Reading a nanobody interface, replacement by replacement

Our target is a histidine triad nucleotide-binding protein from a Chloroflexota bacterium, and our binder is a nanobody of 125 residues. Every structure here is computed, and every effect on binding is an estimate untested by experiment.

Target sequence: MFSYDEENIFAKIINGEIPADTVYEDDDFICFRDIAPQAPVHLLIIPKHHKVPSIAAIEKDDAQWIGQMMVRASAVAKEQGLNETGYRLVFNCGSGGGQTVFHLHLHIIGGEQLSGSMV

Starting nanobody: DVQLVESGGGLVQPGGSLRLSCAASGRTDNIFTTGWFRQAPGKAREFVVAINIFDVTRDAVSLEGRFTISRDNAKNTVYLQINSLRPEDTAVYYCASSLRLSLKGASNEDDYNYWGQGTLVTVSS

Modelled complex:
Amino acid sequence: MFSYDEENIFAKIINGEIPADTVYEDDDFICFRDIAPQAPVHLLIIPKHHKVPSIAAIEKDDAQWIGQMMVRASAVAKEQGLNETGYRLVFNCGSGGGQTVFHLHLHIIGGEQLSGSMV
Amino acid sequence: DVQLVESGGGLVQPGGSLRLSCAASGRTDNIFTTGWFRQAPGKAREFVVAINIFDVTRDAVSLEGRFTISRDNAKNTVYLQINSLRPEDTAVYYCASSLRLSLKGASNEDDYNYWGQGTLVTVSS
């Protein structure tokens, strides 16, 4: 049961209240560098118009824009050169999954050889 | 390497319409954005419109929406539909392609990596 906090830091980035190192933005999505990167390339892509707190909260009507988010993530990864060595796309869900900001966000992690272990 | 070939230019009457094509060949898998520019005789080349692989577009405000860009991914071709043609639209039209997804720099010629040879559009008075 995740509720959406209107004052979360990603909402503030969308509204322009907090700066971000943006690598791609259109009317529907923004992609920016994680402030505490776990790899040479660590990006976050978030929806601008959907107040969804976590992947656990998506519903049938979200399928189309979620698909569009995956297409953006794939293209941004390619633009960043990540197809050369590979990358991971990660959703964290809840505190046990390491989620600390409850605005749906997809991690794009790569730019080096990643461990074969998931955790 | 990428090669761009424009086609569809010609002589048209004022008020008419024309569709230009930009066919891309070679290593096109990293091309994320295609733009159209034009250069009238004696003038600097100017931005017309651009489209990225998500069909997000950006046009020059001064052109009043008379220029519509579209893509046919299966043919590696980008089109420019020009409507309500005016004598001031007479120019060589160039397509250009970019390795960048973002359209924020789409009006800047320096953001484009490959350029076509141009196709002449003449609007008779």
């Amino acid at each position: 049961m995740f509720s959406y906090d209107e004052e979360n830091i990603f909402a503030k980035i969308i509204n322009g209240e907090i700066p971000a190192d943006t690598v791609y933005e259109d009317d529907d999505f923004i992609c920016f560098r994680d402030i505490a990167p776990q790899a040479p390339v660590h990006l976050l892509i978030i929806p601008k118009h959907h107040k969804v707190p976590s992947i656990a909260a998506i519903e049938k009507d979200d399928a189309q824009w979620i698909g569009q988010m995956m297409v953006r993530a794939s293209a941004v990864a390619k633009e960043q050169g990540l197809n050369e060595t590979g990358y991971r796309l990660v959703f964290n869900c809840g505190s046990g999954g390491g989620q600390t900001v409850f605005h749906l966000h997809l991690h794009i992690i790569g730019g080096e050889q990643l461990s074969g272990s998931m955790v | 390497d990428v090669q761009l070939v424009e086609s569809g230019g010609g002589l048209v009457q004022p008020g008419g319409s024309l569709r230009l094509s930009c066919a891309a060949s070679g290593r096109t898998d990293n091309i994320f954005t295609t733009g159209w520019f034009r250069q009238a005789p004696g003038k600097a080349r100017e931005f017309v419109v651009a489209i990225n692989i998500f069909d997000v577009t950006r046009d020059a405000v001064s052109l009043e929406g008379r220029f519509t860009i579209s893509r046919d991914n299966a043919k590696n071709t980008v089109y420019l539909q020009i409507n309500s043609l005016r004598p001031e639209d007479t120019a060589v039209y160039y397509c250009a392609s970019s390795l960048r997804l973002s359209l924020k720099g789409a009006s800047n010629e320096d953001d484009y990596n490959y350029w076509g040879q141009g196709t002449l559009v003449t609007v008779s008075s």

Numbering runs sequentially along each chain, without an antibody scheme. The nanobody sits across a target strand, V23 to D26, and a helix face spanning V71 to E79. In its CDR1 loop, D29 makes a backbone hydrogen bond with target K78, and F32 rests against K78 and E79. In CDR2, N52 hydrogen-bonds to target Y24, F54 lies against Y24, V71, R72 and A75, and V56 meets D26. In CDR3, L101 nestles among target Y24, A75, V76 and E79, with a backbone hydrogen bond to E79.

Each round makes replacements in the parent, the best design so far, and is judged against it.

Could T34M/R100K/S102D/K104R give the binder a tighter hold on the target? Yes, the predicted hold is tighter. In CDR3, S102 only grazes target Y24, whereas D102 settles against it. K104 has no lasting contact, whereas R104 reaches target T22 and E25, an acidic partner suited to arginine. Position 34 stays off the target, and 100 still brushes E79. The added strand contacts may explain the gain, though no single replacement can claim it. All four enter the parent.

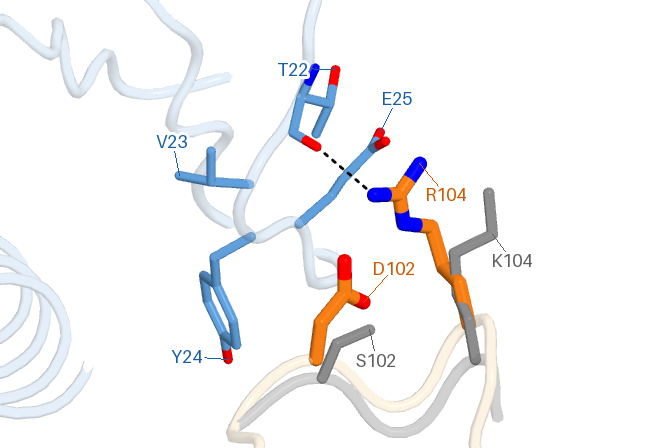
S102D and K104R beside target T22, Y24 and E25, with old side chains gray, new ones orange and target residues blue. Throughout, dashed lines are the polar contacts of just the one model drawn; the text goes by what most predictions agree on, which may be fewer bonds.

Does N52G/F54I/L101V/R104K reduce the binder's affinity? Yes, predicted affinity falls sharply, and no reliable binding pose emerges. Glycine removes the side chain that bonds to target Y24, while isoleucine and valine shrink the two hydrophobic residues lying on the helix. With R104 also gone, we cannot apportion blame.

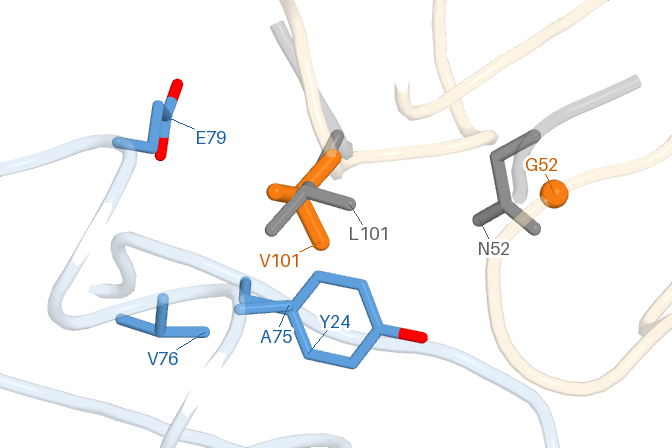
L101V and N52G near target Y24, A75, V76 and E79.

Does the N52S/K100Q/L101I/D102Y variant lose or gain affinity? It is predicted to lose a great deal, with no trustworthy placement on the target. Binder residues 52, 101 and 102 all touch target Y24 in the parent. Even isoleucine for leucine changes the shape, because the branch moves closer to the backbone, and that may contribute.

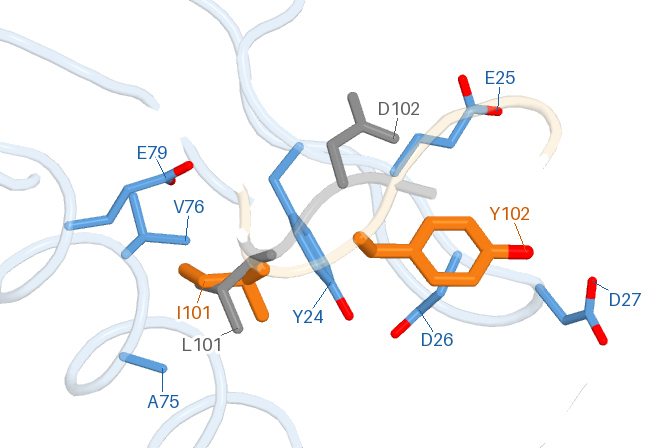
L101I and D102Y near target Y24, E25, A75, V76 and E79.

How does D29E/F54E/L101F/D102Y look for binding? Very poor in the prediction, which cannot settle on a complex. If the binder stayed put, E54 would bring a charge against target V71 and A75, and F101 would need room for a ring where leucine fits. Either could hurt, but neither is tested alone.

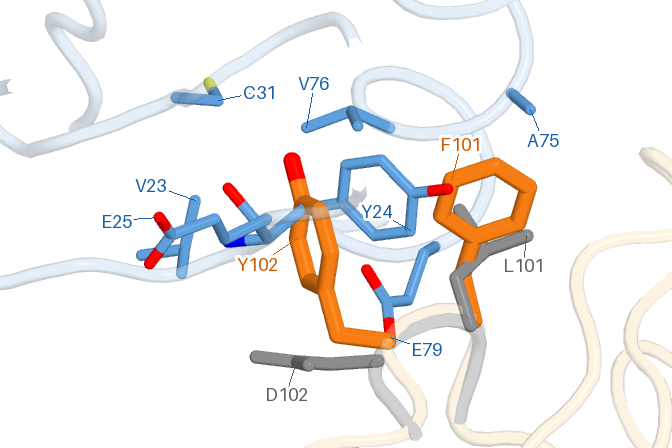
L101F and D102Y, overlaid on the parent's pose, with target Y24, E25, V76 and E79.

Suppose we swap in N52M/I53V/L99F/L101K: is that an upgrade? No, it is a steep predicted downgrade, without a dependable pose. Binder I53 and L99 only skim target A75 and E79, so the likelier trouble lies elsewhere. Methionine cannot reproduce the amide hydrogen bond of N52, and lysine brings a charge to the largely nonpolar seat of L101.

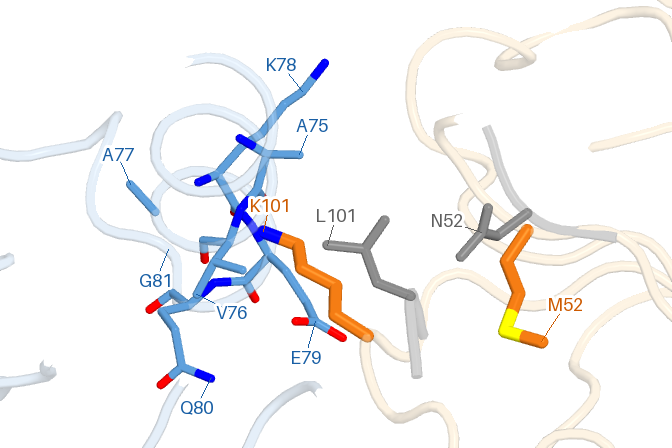
L101K and N52M, overlaid on the parent's pose, with target A75, V76 and E79.

Could L99P/K100R/D102S/D111W tighten the hold? No, the modeled hold is looser. Binder positions 99 and 100 still brush target E79, and 111 stays clear of the target. The visible loss is at 102, where serine again only grazes target Y24, although proline might also strain CDR3.

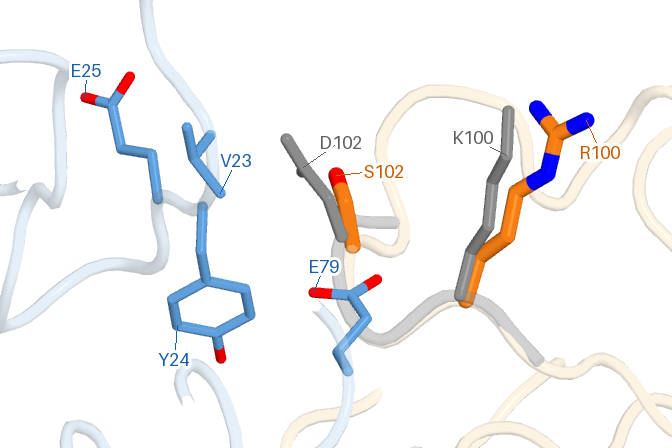
D102S and K100R with target Y24, E25 and E79.

Does D29S/V56I/K100R/D111Y reduce affinity? No, it raises the predicted affinity. S29 keeps the backbone hydrogen bond to target K78, and the slightly larger I56 still meets D26. R100 remains marginal, and Y111 makes no lasting contact. Elsewhere, binder D102 gains a hydrogen bond to the backbone of target E25, while N52 loses its bond to Y24. The contacts do not reveal which replacement helps, and all four carry forward.

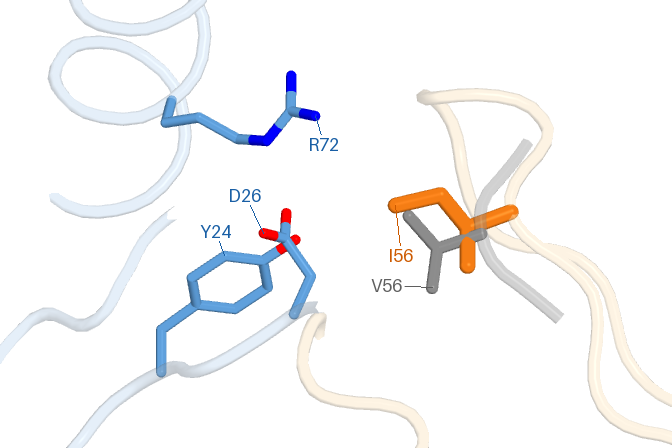
V56I with target Y24, D26 and R72.

Does L101Y lose or gain affinity against this parent? It loses heavily in the prediction, and no convincing pose remains. This time one replacement is responsible. Leucine fits between target Y24, A75 and V76, and we can infer that this spot is particular about shape, leaving little room for a rigid ring tipped with a hydroxyl.

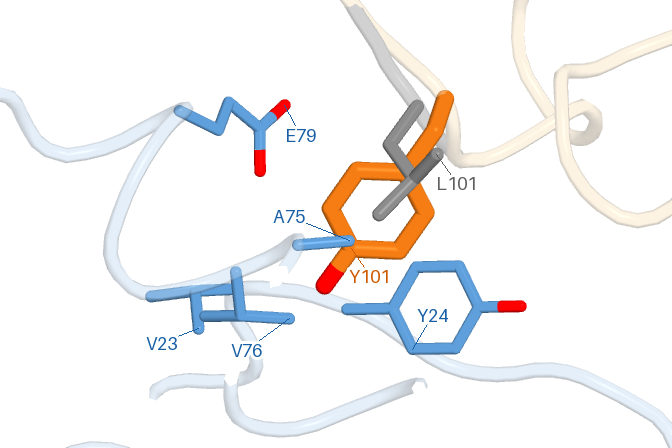
L101Y, overlaid on the parent's pose, with target Y24, A75, V76 and E79.

How does F32R/N52H/D102Y/R104Y look for binding? Computed binding deteriorates badly, and the binder's position becomes uncertain. The parent's R104 now forms a salt bridge with target E25, which tyrosine cannot make. D102 gives up its carboxylate too, and R32 would set a positive charge beside target K78, albeit also near E79. Several losses may be adding up.

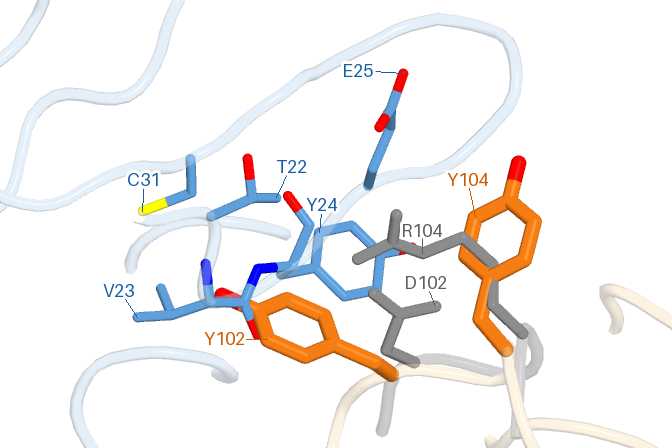
D102Y and R104Y, overlaid on the parent's pose, with target T22, Y24 and E25.

Would swapping in N30F/I53V/L99I/L101A be an upgrade? No, we get a large predicted downgrade and no credible pose. Binder N30, I53 and L99 only skirt target K78, A75 and E79, respectively. That makes L101A the main suspect, since a lone methyl group would leave most of leucine's seat empty.

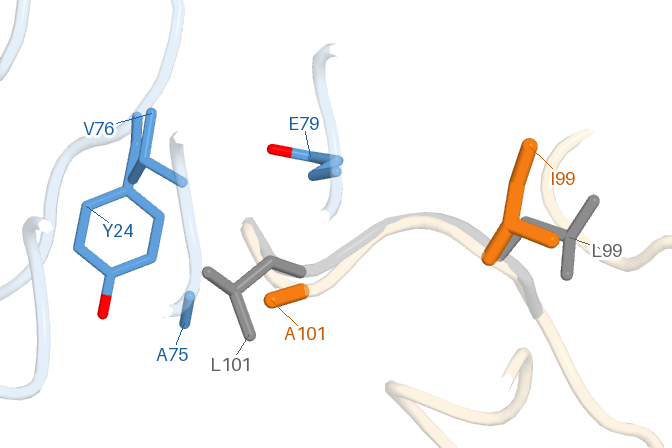
L101A and L99I, overlaid on the parent's pose, with target Y24, A75, V76 and E79.

Could N52K give a tighter hold? No, the expected hold is far looser, with no reliable pose. N52 by now only grazes target Y24, so lost contacts explain little. Perhaps this position needs asparagine's particular size and polarity to support CDR2. A faint contact does not mean a position is free to change.

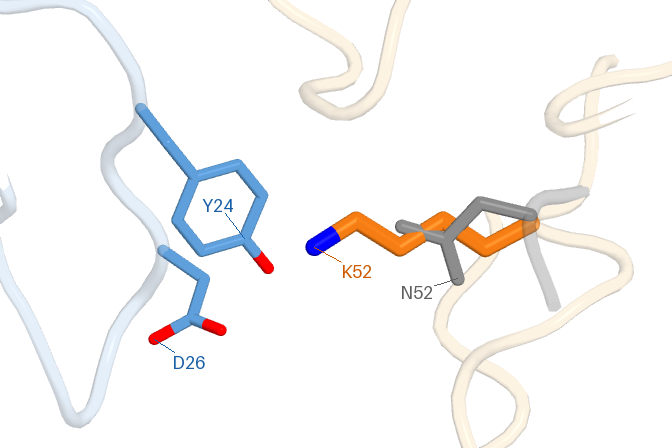
N52K, overlaid on the parent's pose, with target Y24 and D26.

Does S29G/L99R/L101K/D102E reduce affinity? Yes, predicted affinity drops steeply, and the complex is poorly defined. Lysine again replaces the leucine beside target A75 and V76. Glutamate keeps the charge of D102 but adds a carbon, which might misplace its bond to the target E25 backbone. These effects cannot be separated from those at 29 and 99.

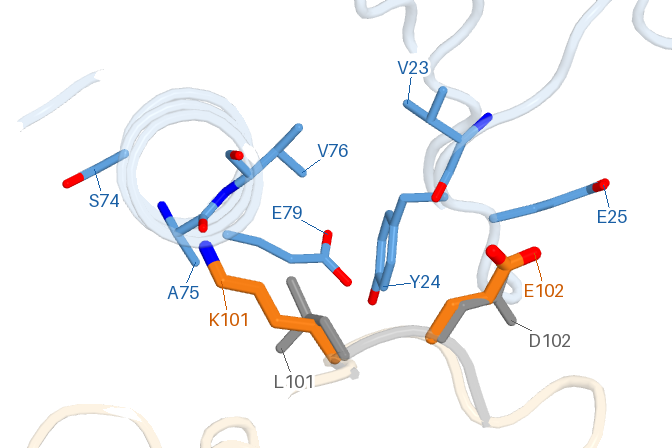
L101K and D102E, overlaid on the parent's pose, with target Y24, E25, V76 and E79.

Does S29D/I56V/D102S/R104K lose or gain affinity? It is predicted to lose a lot. All four positions revert to their starting residues, and the pose survives. D29 and V56 keep their contacts with target K78 and D26. S102 still lies against target Y24 but lacks the bond to E25, and K104 loses the salt bridge. Releasing E25 at both points is the most plausible cause.

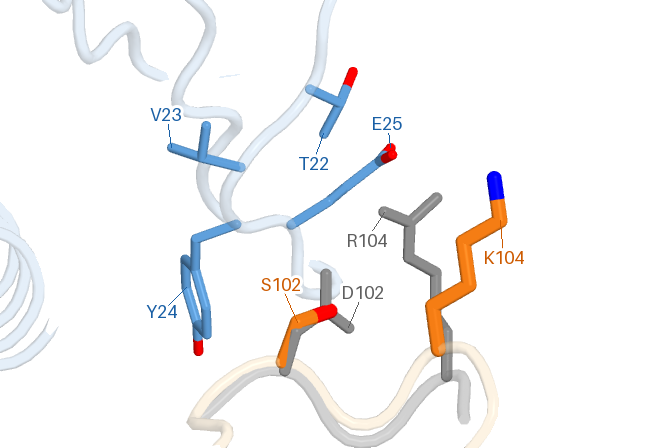
D102S and R104K with target T22, Y24 and E25.

How does T33I look for binding? Promising: predicted binding improves. Neither threonine nor isoleucine makes lasting target contact at this CDR1 position, so the interface offers no direct explanation. Exchanging a hydroxyl for more hydrocarbon might steady the binder next to F32. I33 joins the parent.

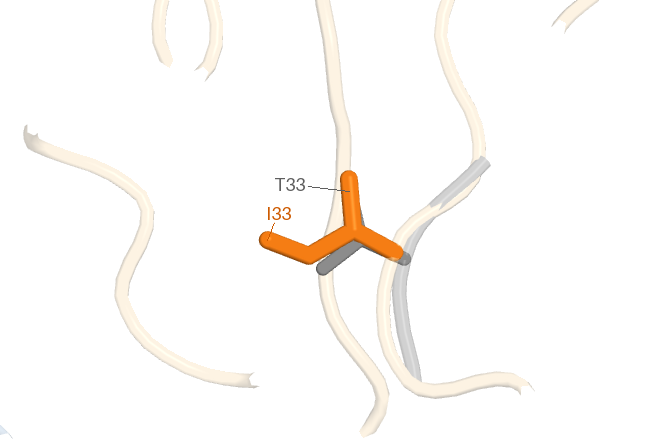
T33I, with no target residue close enough to be drawn.

Suppose we introduce F54S/R100N/L101W/D102T: is that an upgrade? No, the prediction is a severe downgrade, with no believable pose. Serine removes the ring covering target Y24, V71, R72 and A75, while tryptophan probably overfills leucine's place. Extra bulk at one position is unlikely to repair a hole at another, and the D102 carboxylate is lost as well.

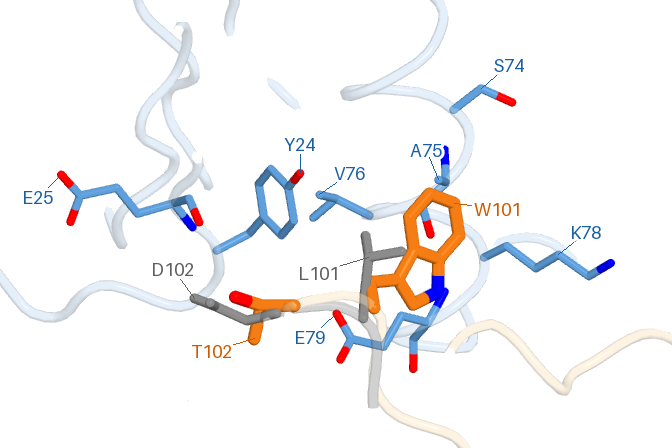
L101W and D102T, overlaid on the parent's pose, with target Y24, E25, A75 and E79.

Could S29T/I56L/L99I/L101M tighten the hold? No, the computed hold loosens, though the pose persists. Binder positions 29, 56 and 99 keep their contacts. M101 reaches target Y24, A75 and V76, keeps the backbone bond to E79 and adds packing there. Flexible, nonpolar methionine apparently can adapt to this seat, and the contacts leave the decline unexplained.

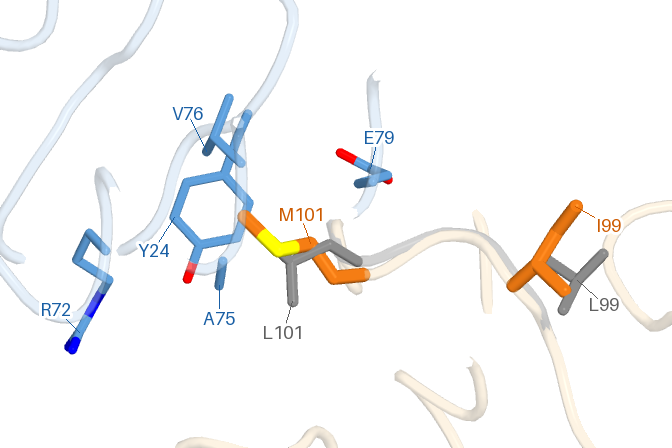
L101M and L99I with target Y24, A75, V76 and E79.

Does D102F reduce affinity? Yes, the predicted affinity falls. Phenylalanine spreads across target T22, Y24 and E25 but cannot make aspartate's hydrogen bond to the E25 backbone. That well-placed polar contact seems to be worth more than broader packing.

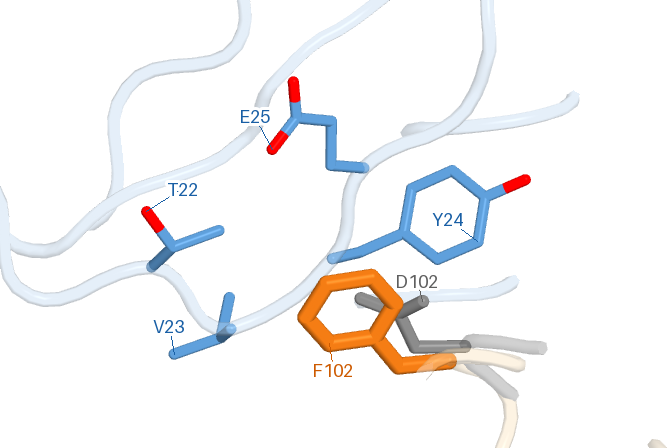
D102F with target T22, Y24 and E25.

The best design overall is therefore the one from the T33I round. It carries D29S/T33I/T34M/V56I/S102D/K104R/D111Y, with position 100 back at its original arginine. It has a confidently modeled interface and is predicted to bind far better than the start.

Final nanobody: DVQLVESGGGLVQPGGSLRLSCAASGRTSNIFIMGWFRQAPGKAREFVVAINIFDITRDAVSLEGRFTISRDNAKNTVYLQINSLRPEDTAVYYCASSLRLDLRGASNEDYYNYWGQGTLVTVSS

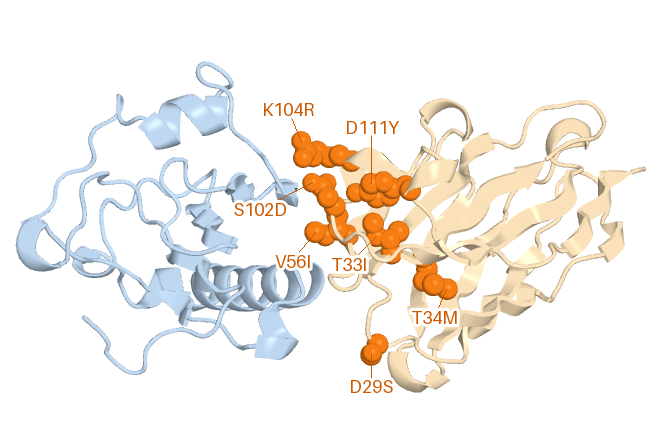
The whole final complex, with the target pale blue, the binder pale orange and side chains that differ from the start as orange spheres.

So what does this target want? The predictions favor a hydrophobic core against target Y24 and the helix, supplied by binder L101 and F54, although 54 is never varied alone. Along the strand, they favor the short carboxylate of D102 for the backbone of target E25 and the arginine at 104 for its side chain. At the rim, binder F32 covers target K78 and E79, S29 supplies a backbone bond to K78, and I56 meets D26. Just off the interface, isoleucine at 33 is preferred to threonine.

The predictions argue against tyrosine at 101, lysine at 52 and phenylalanine at 102, each unfavorable on its own. More broadly, every variant that gives up L101 or N52 fares worse, as does every one that replaces D102 or R104, so those are the residues the models favor keeping.